Nanobody variants against a heat-labile enterotoxin A chain

The site on the heat-labile enterotoxin A chain from leotiomyceta posed a problem of mixed chemistry. Aliphatic and aromatic side chains lay among charged groups and exposed backbone, much of it in loops, so a binder had to cover nonpolar surface while satisfying the polar groups beside it. All complexes described here were modelled, and the binding outcomes were predicted from them rather than measured.

Target sequence: MYVSSYLVFLGLVGSLVSNVAANTLYRGDARGPKIIKEAGGFKAKGFTNPEGTLFEHVSGLLKHPSRDPFISTTPDIEVAKGHAGKGYLYTLDETRITEPKHDVAAEYEKAKKKYPYPKEKEVAVEHLIPWDAVTKVERKIKGVWKSIPLPKKRAIGFTNDEFFVN

Starting nanobody: QLQLVESGGGLVQPGGSLRLSCAASGFTLKYYNMAWVRQPHGKGLEYIATIFQPEGATWYSDSVKGRFTISRDNAKNTLYLQMNSLKPEDTAMYYCAKTVRSPFGQMTIAYKGQGTQVTVSS

Residues were numbered sequentially along each chain, not by an antibody scheme. In the starting model, binder Tyr47, Trp59, Gln106 and Met107 gathered around target Leu61. Binder Asn33, Phe52, Glu55 and Ala57 met the target stretch from Lys114 to Pro118, while binder Arg101 and Phe104 both reached target Glu120. Each trial applied one or more swaps to the best nanobody so far, called the reference, and was compared with it.

Trial 1. Pro103Leu came out far ahead of the starting design in the prediction. The proline had only grazed target His83 and Glu120, whereas leucine packed against both and also reached Val79 and Gly82. The longer nonpolar side chain probably covered helical surface that the compact ring had left open. This variant became the reference.

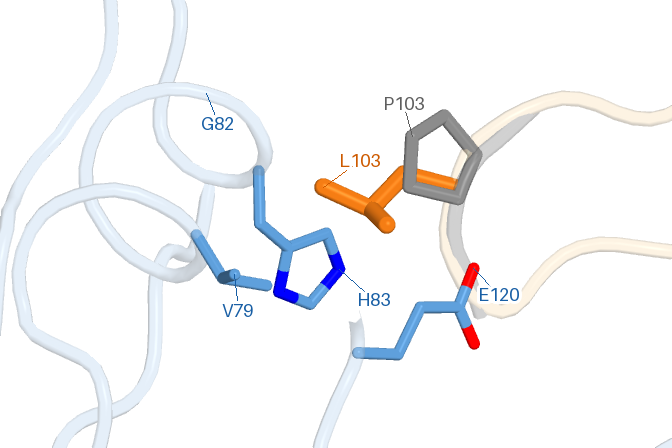
Pro103Leu, with the old side chain in gray, the new one in orange, and target Val79, Gly82, His83 and Glu120 in blue. In every panel, a dashed line is a polar contact in that particular model; only those that persist from model to model count as bonds in the text.

Trial 2. Arg101Gly was predicted to weaken binding greatly and was not kept. The arginine had formed a salt bridge with target Glu120, hydrogen-bonded to the backbone of Val58 and lain against Tyr117. The variant could not be placed reliably on the target, plausibly because glycine had no side chain to fill any of these roles.

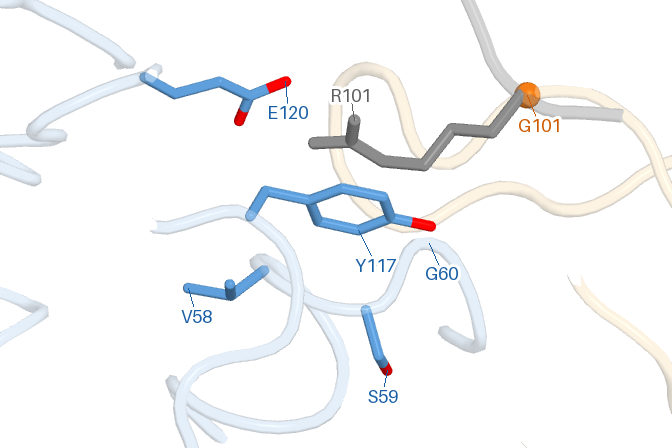
Arg101Gly overlaid on the reference pose, with target Val58, Ser59, Gly60, Tyr117 and Glu120.

Trial 3. Gly56Trp was predicted to be neutral, and the reference kept its glycine. Both residues made only marginal contact with target Lys114. The position appeared to lie at the rim of the interface, where a large ring could be accommodated but found little to cover.

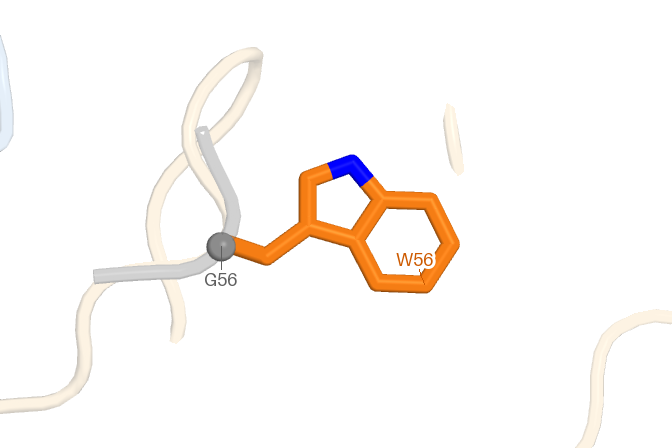
Gly56Trp, with no target residue near enough to be drawn.

Trial 4. Asn33Tyr ranked much lower than the reference and was set aside. The asparagine had made a hydrogen bond to target Tyr117, and no dependable model of the complex emerged after the swap. Tyrosine can also form hydrogen bonds, but its hydroxyl lies at the end of a bulky ring, which may not have suited the spacing here.

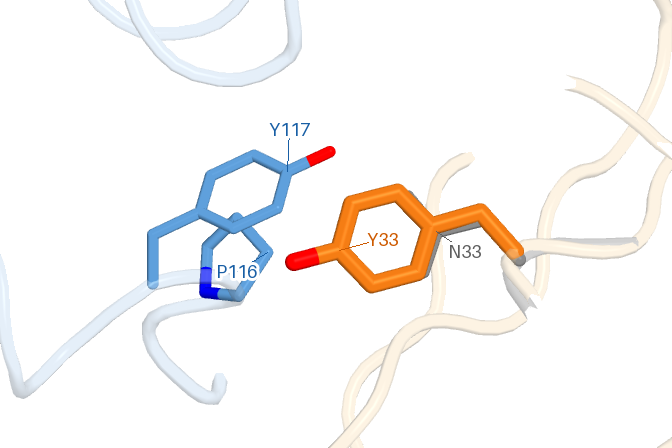
Asn33Tyr superimposed on the reference pose, beside target Pro116 and Tyr117.

Trial 5. Met107Asp was predicted to be strongly deleterious, so methionine stayed. Its side chain had rested against target Leu61, while its backbone hydrogen-bonded to that of Gly60. The variant's position on the target was uncertain. Aspartate could in principle have kept the backbone bond, which suggested that the cost lay in putting a short, charged group beside a leucine.

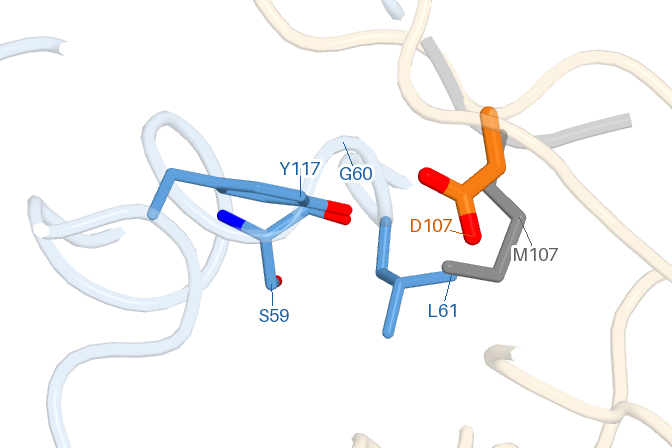
Met107Asp, with target Ser59, Gly60, Leu61 and Tyr117.

Trial 6. Arg101Val fell far behind in the prediction and was dropped. It yielded no trustworthy complex. Valine offered some nonpolar surface, but it could neither pair with target Glu120 nor donate a side-chain hydrogen bond to the Val58 backbone. Together with trial 2, this pointed to a need for arginine's reach and polar tip.

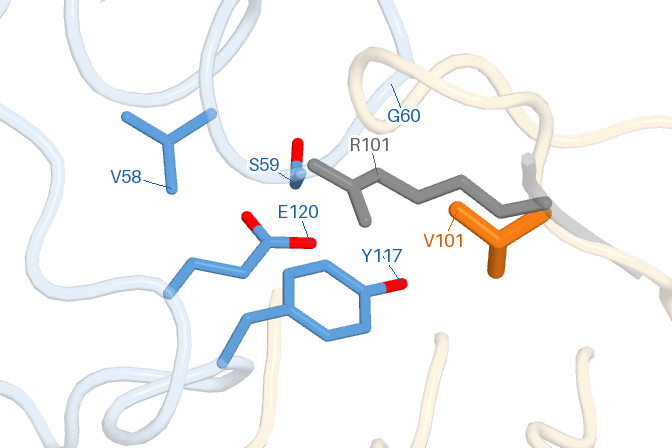
Arg101Val laid over the reference pose, among target Val58, Ser59, Gly60, Tyr117 and Glu120.

Trial 7. Ala57Ser, Arg101Gly and Leu103Asn together ranked far lower, and none was carried forward. Binder Ala57 had contacted target Lys114 and Pro116, and binder Leu103 had covered the helical patch around target His83. Both became polar as the arginine's salt bridge was removed, and no reliable arrangement was found. Since Arg101Gly alone had been very costly, the other swaps could not be judged.

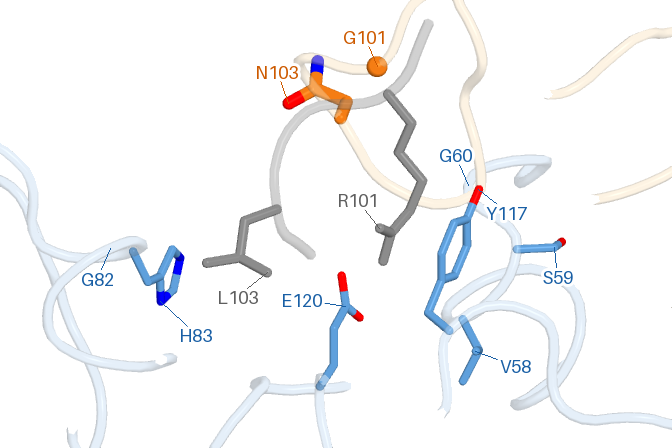
Leu103Asn and Arg101Gly overlaid on the reference pose, with target Val58, Ser59, Gly60, Gly82, His83, Tyr117 and Glu120.

Trial 8. Phe52Met was predicted to weaken binding sharply, leaving the reference unchanged. The phenyl ring had sat against target Ser59, Pro116 and Tyr117, bridging separate stretches of the chain. With methionine, the binding mode was unresolved. A flexible thioether, although hydrophobic, was probably a poor substitute for a broad, rigid ring.

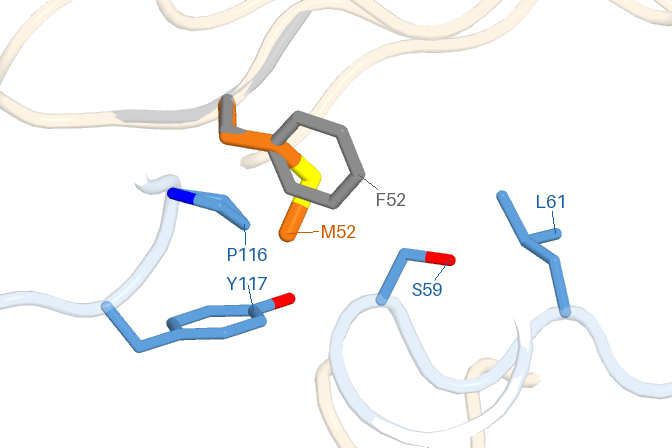
Phe52Met superimposed on the reference pose, with target Ser59, Leu61, Pro116 and Tyr117.

Trial 9. The combination of Glu55Asp, Ala57Met and Trp59Gln came out far behind in the prediction and was discarded. Binder Glu55 had made a backbone hydrogen bond to target Lys114 and packed against it and Pro118. The alanine had sat against target Lys114 and Pro116, and the tryptophan against Leu61. Crowding at position 57 or loss of the ring at 59 could have contributed, but the variant had no dependable pose and the swaps were not separated.

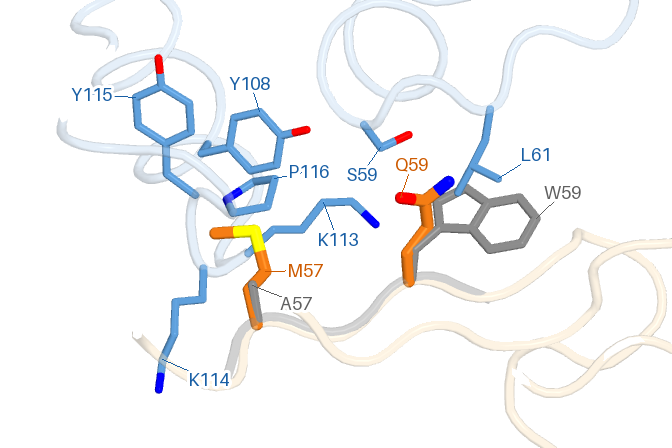
Trp59Gln and Ala57Met laid over the reference pose, with target Ser59, Leu61, Tyr108, Lys113, Lys114, Tyr115 and Pro116.

Trial 10. Leu29Ile, Tyr31Ser and Glu55Tyr were jointly predicted to be beneficial, and all three entered the reference. Binder positions 29 and 31 had no consistent contact with the target before or after. Tyrosine at 55 kept the backbone hydrogen bond to target Lys114 and the contact with Pro118, though it no longer packed against Lys114. These contacts did not explain the gain, and no single swap could be credited.

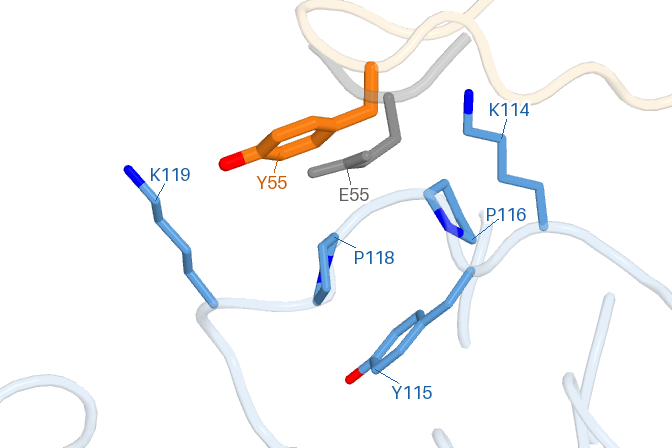
Glu55Tyr, with target Lys114, Tyr115, Pro116, Pro118 and Lys119.

Trial 11. Tyr55Gly, Leu103Pro and Met107Ser ranked much lower as a set and were not adopted. Glycine kept the backbone bond to target Lys114 but lost Pro118, and proline merely brushed His83. Serine kept the backbone bond with target Gly60 and added hydrogen bonds to the Ser59 and Gly60 backbone, but gave up Leu61. Elsewhere, binder Thr50 gained contact with target Leu61 and binder Trp59 with target Ser59, while binder Phe104 lost target Val79. The new contacts apparently did not repay the combined loss of nonpolar packing.

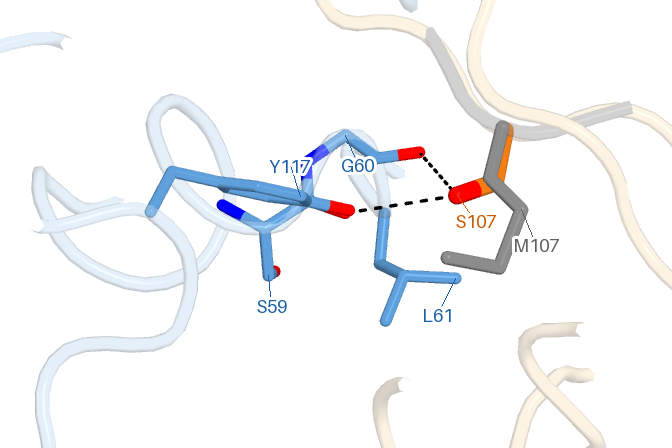
Met107Ser, beside target Ser59, Gly60, Leu61 and Tyr117.

Trial 12. Pro54Thr was predicted to strengthen binding and gave the new reference. The proline had made no lasting contact, whereas threonine hydrogen-bonded to the backbone of target Pro116 and packed against Pro116 and Pro118. Binder Phe104 also gained a backbone hydrogen bond to target Glu120. In exchange, binder Tyr55 lost its bond to target Lys114 and its contact with Pro118, and binder Leu103 lost target Val79. Threonine probably suited this spot because it combined a small nonpolar surface with a hydrogen-bond donor, which proline lacks.

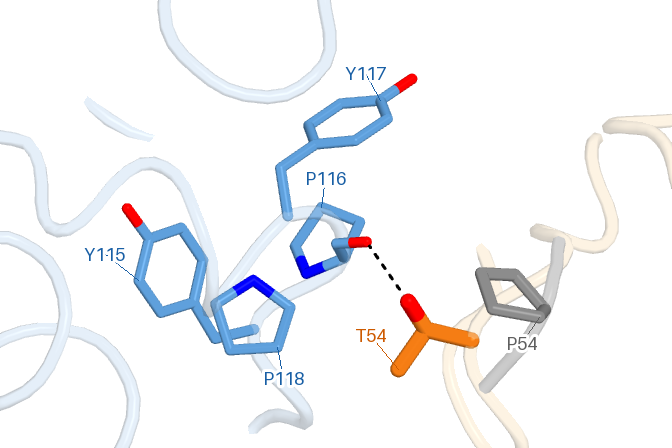
Pro54Thr, with target Tyr115, Pro116, Tyr117 and Pro118.

Trial 13. Thr50Ser, Tyr55Phe and Arg101Ala were together predicted to be highly deleterious, and the reference stood. The complex could not be modelled with confidence. Binder Thr50 and Tyr55 had only skimmed target Leu61 and Lys114, respectively, whereas the arginine had engaged Val58, Tyr117 and Glu120. Its removal was the likeliest cause, given trials 2 and 6, although this trial did not isolate it.

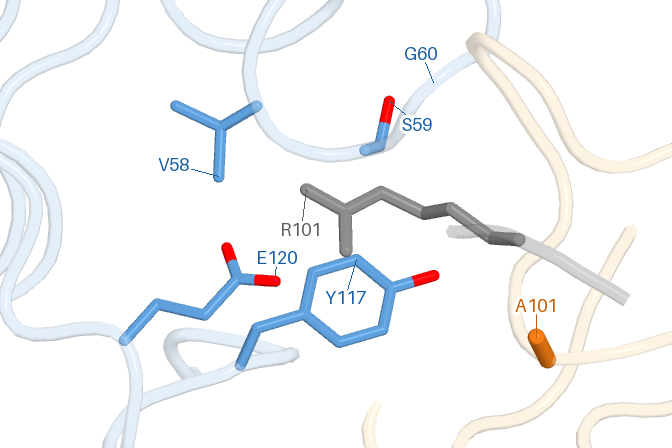
Arg101Ala overlaid on the reference pose, with target Val58, Ser59, Gly60, Tyr117 and Glu120.

Trial 14. With Trp59Leu, the nanobody ranked far below the reference, so tryptophan was retained. The indole had lain against target Leu61, and the variant gave no well-defined pose. Leucine preserved the nonpolar character, which suggested that the size or flat shape of the ring mattered. The same loss may have contributed in trial 9.

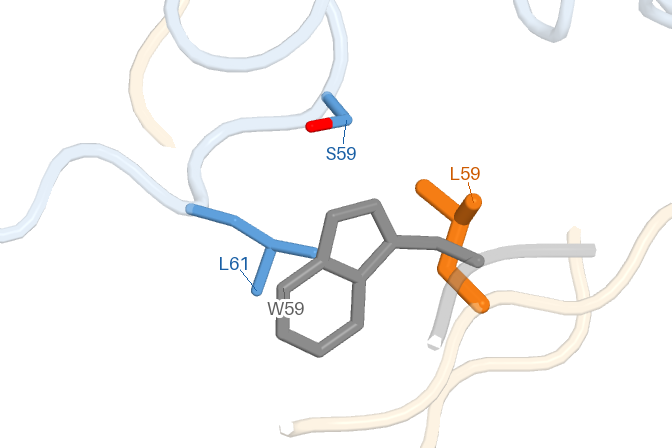
Trp59Leu, next to target Ser59 and Leu61.

Trial 15. Phe52Met, repeated on the updated reference, again came out far behind in the prediction and was not kept. This time the contacts could be read. Methionine still touched target Pro116 but lost Ser59 and Tyr117, and binder Gln106 lost its hydrogen bond to the backbone of target Gly60. This supported the inference that the ring spanned both stretches of the target and helped to seat nearby contacts.

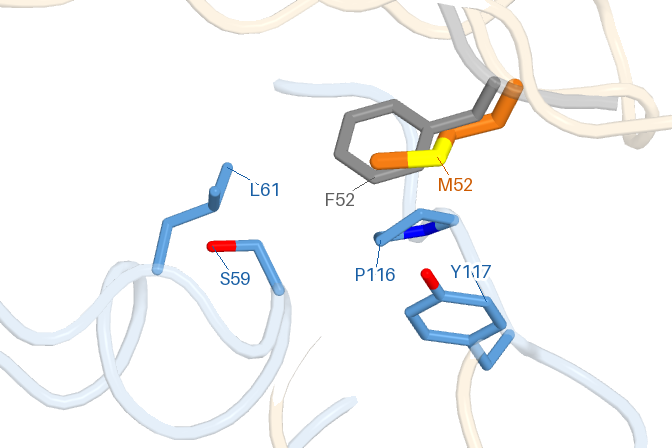
Phe52Met, among target Ser59, Leu61, Pro116 and Tyr117.

Trial 16. Asn33Met was predicted to weaken binding substantially and was rejected. A longer, largely nonpolar chain replaced the amide that had hydrogen-bonded to target Tyr117, and the variant could not be positioned reliably. Methionine's flexibility apparently did not offset its extra length or the missing amide.

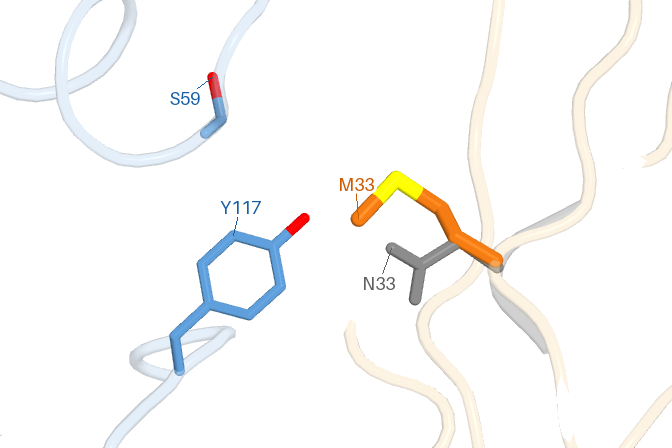
Asn33Met superimposed on the reference pose, with target Ser59 and Tyr117.

Trial 17. Asn33Phe ranked far lower, and asparagine remained. The phenyl ring could not reproduce the hydrogen bond to target Tyr117, and no credible pose was obtained. Tyrosine, methionine and phenylalanine were all larger than asparagine and all lacked its amide, so crowding and loss of that bond both remained plausible explanations.

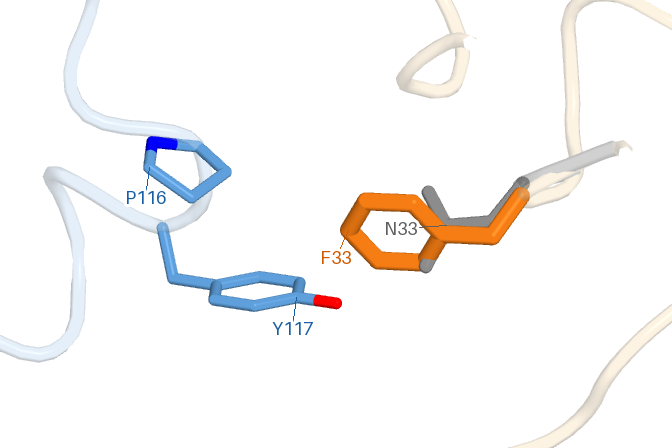
Asn33Phe laid over the reference pose, beside target Pro116 and Tyr117.

The best design overall was the variant from trial 12, which carried Leu29Ile, Tyr31Ser, Pro54Thr, Glu55Tyr and Pro103Leu. It ranked far higher than the starting nanobody, and its interface was predicted with confidence.

Final nanobody: QLQLVESGGGLVQPGGSLRLSCAASGFTIKSYNMAWVRQPHGKGLEYIATIFQTYGATWYSDSVKGRFTISRDNAKNTLYLQMNSLKPEDTAMYYCAKTVRSLFGQMTIAYKGQGTQVTVSS

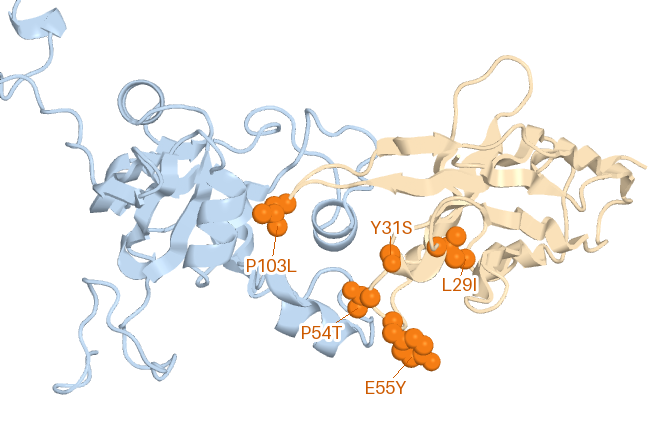
The whole final complex, with the target in pale blue, the binder in pale orange and the side chains that differ from the start as orange spheres.

Overall, the predictions favored a binder that combined well-placed polar groups with closely fitting nonpolar ones. They favored arginine at 101, reaching target Glu120 and the Val58 backbone, and a small amide at 33, facing target Tyr117. They preferred aromatic rings at 52, across target Ser59, Pro116 and Tyr117, and at 59, which joined methionine at 107 against target Leu61. The gains traceable to single swaps came from leucine at 103, on the helical patch around target His83, and threonine at 54, at the backbone of target Pro116. Binder Tyr47, Phe104 and Gln106 also carried the modelled interface but were never varied, and Ala57 was changed only alongside other residues.

The predictions disfavored removing the arginine, putting bulkier residues at 33, replacing the rings at 52 or 59 with nonaromatic side chains, and placing aspartate at 107. Added bulk at the peripheral position 56 brought no predicted benefit, so nonpolar surface appeared useful only where the target offered a matching surface.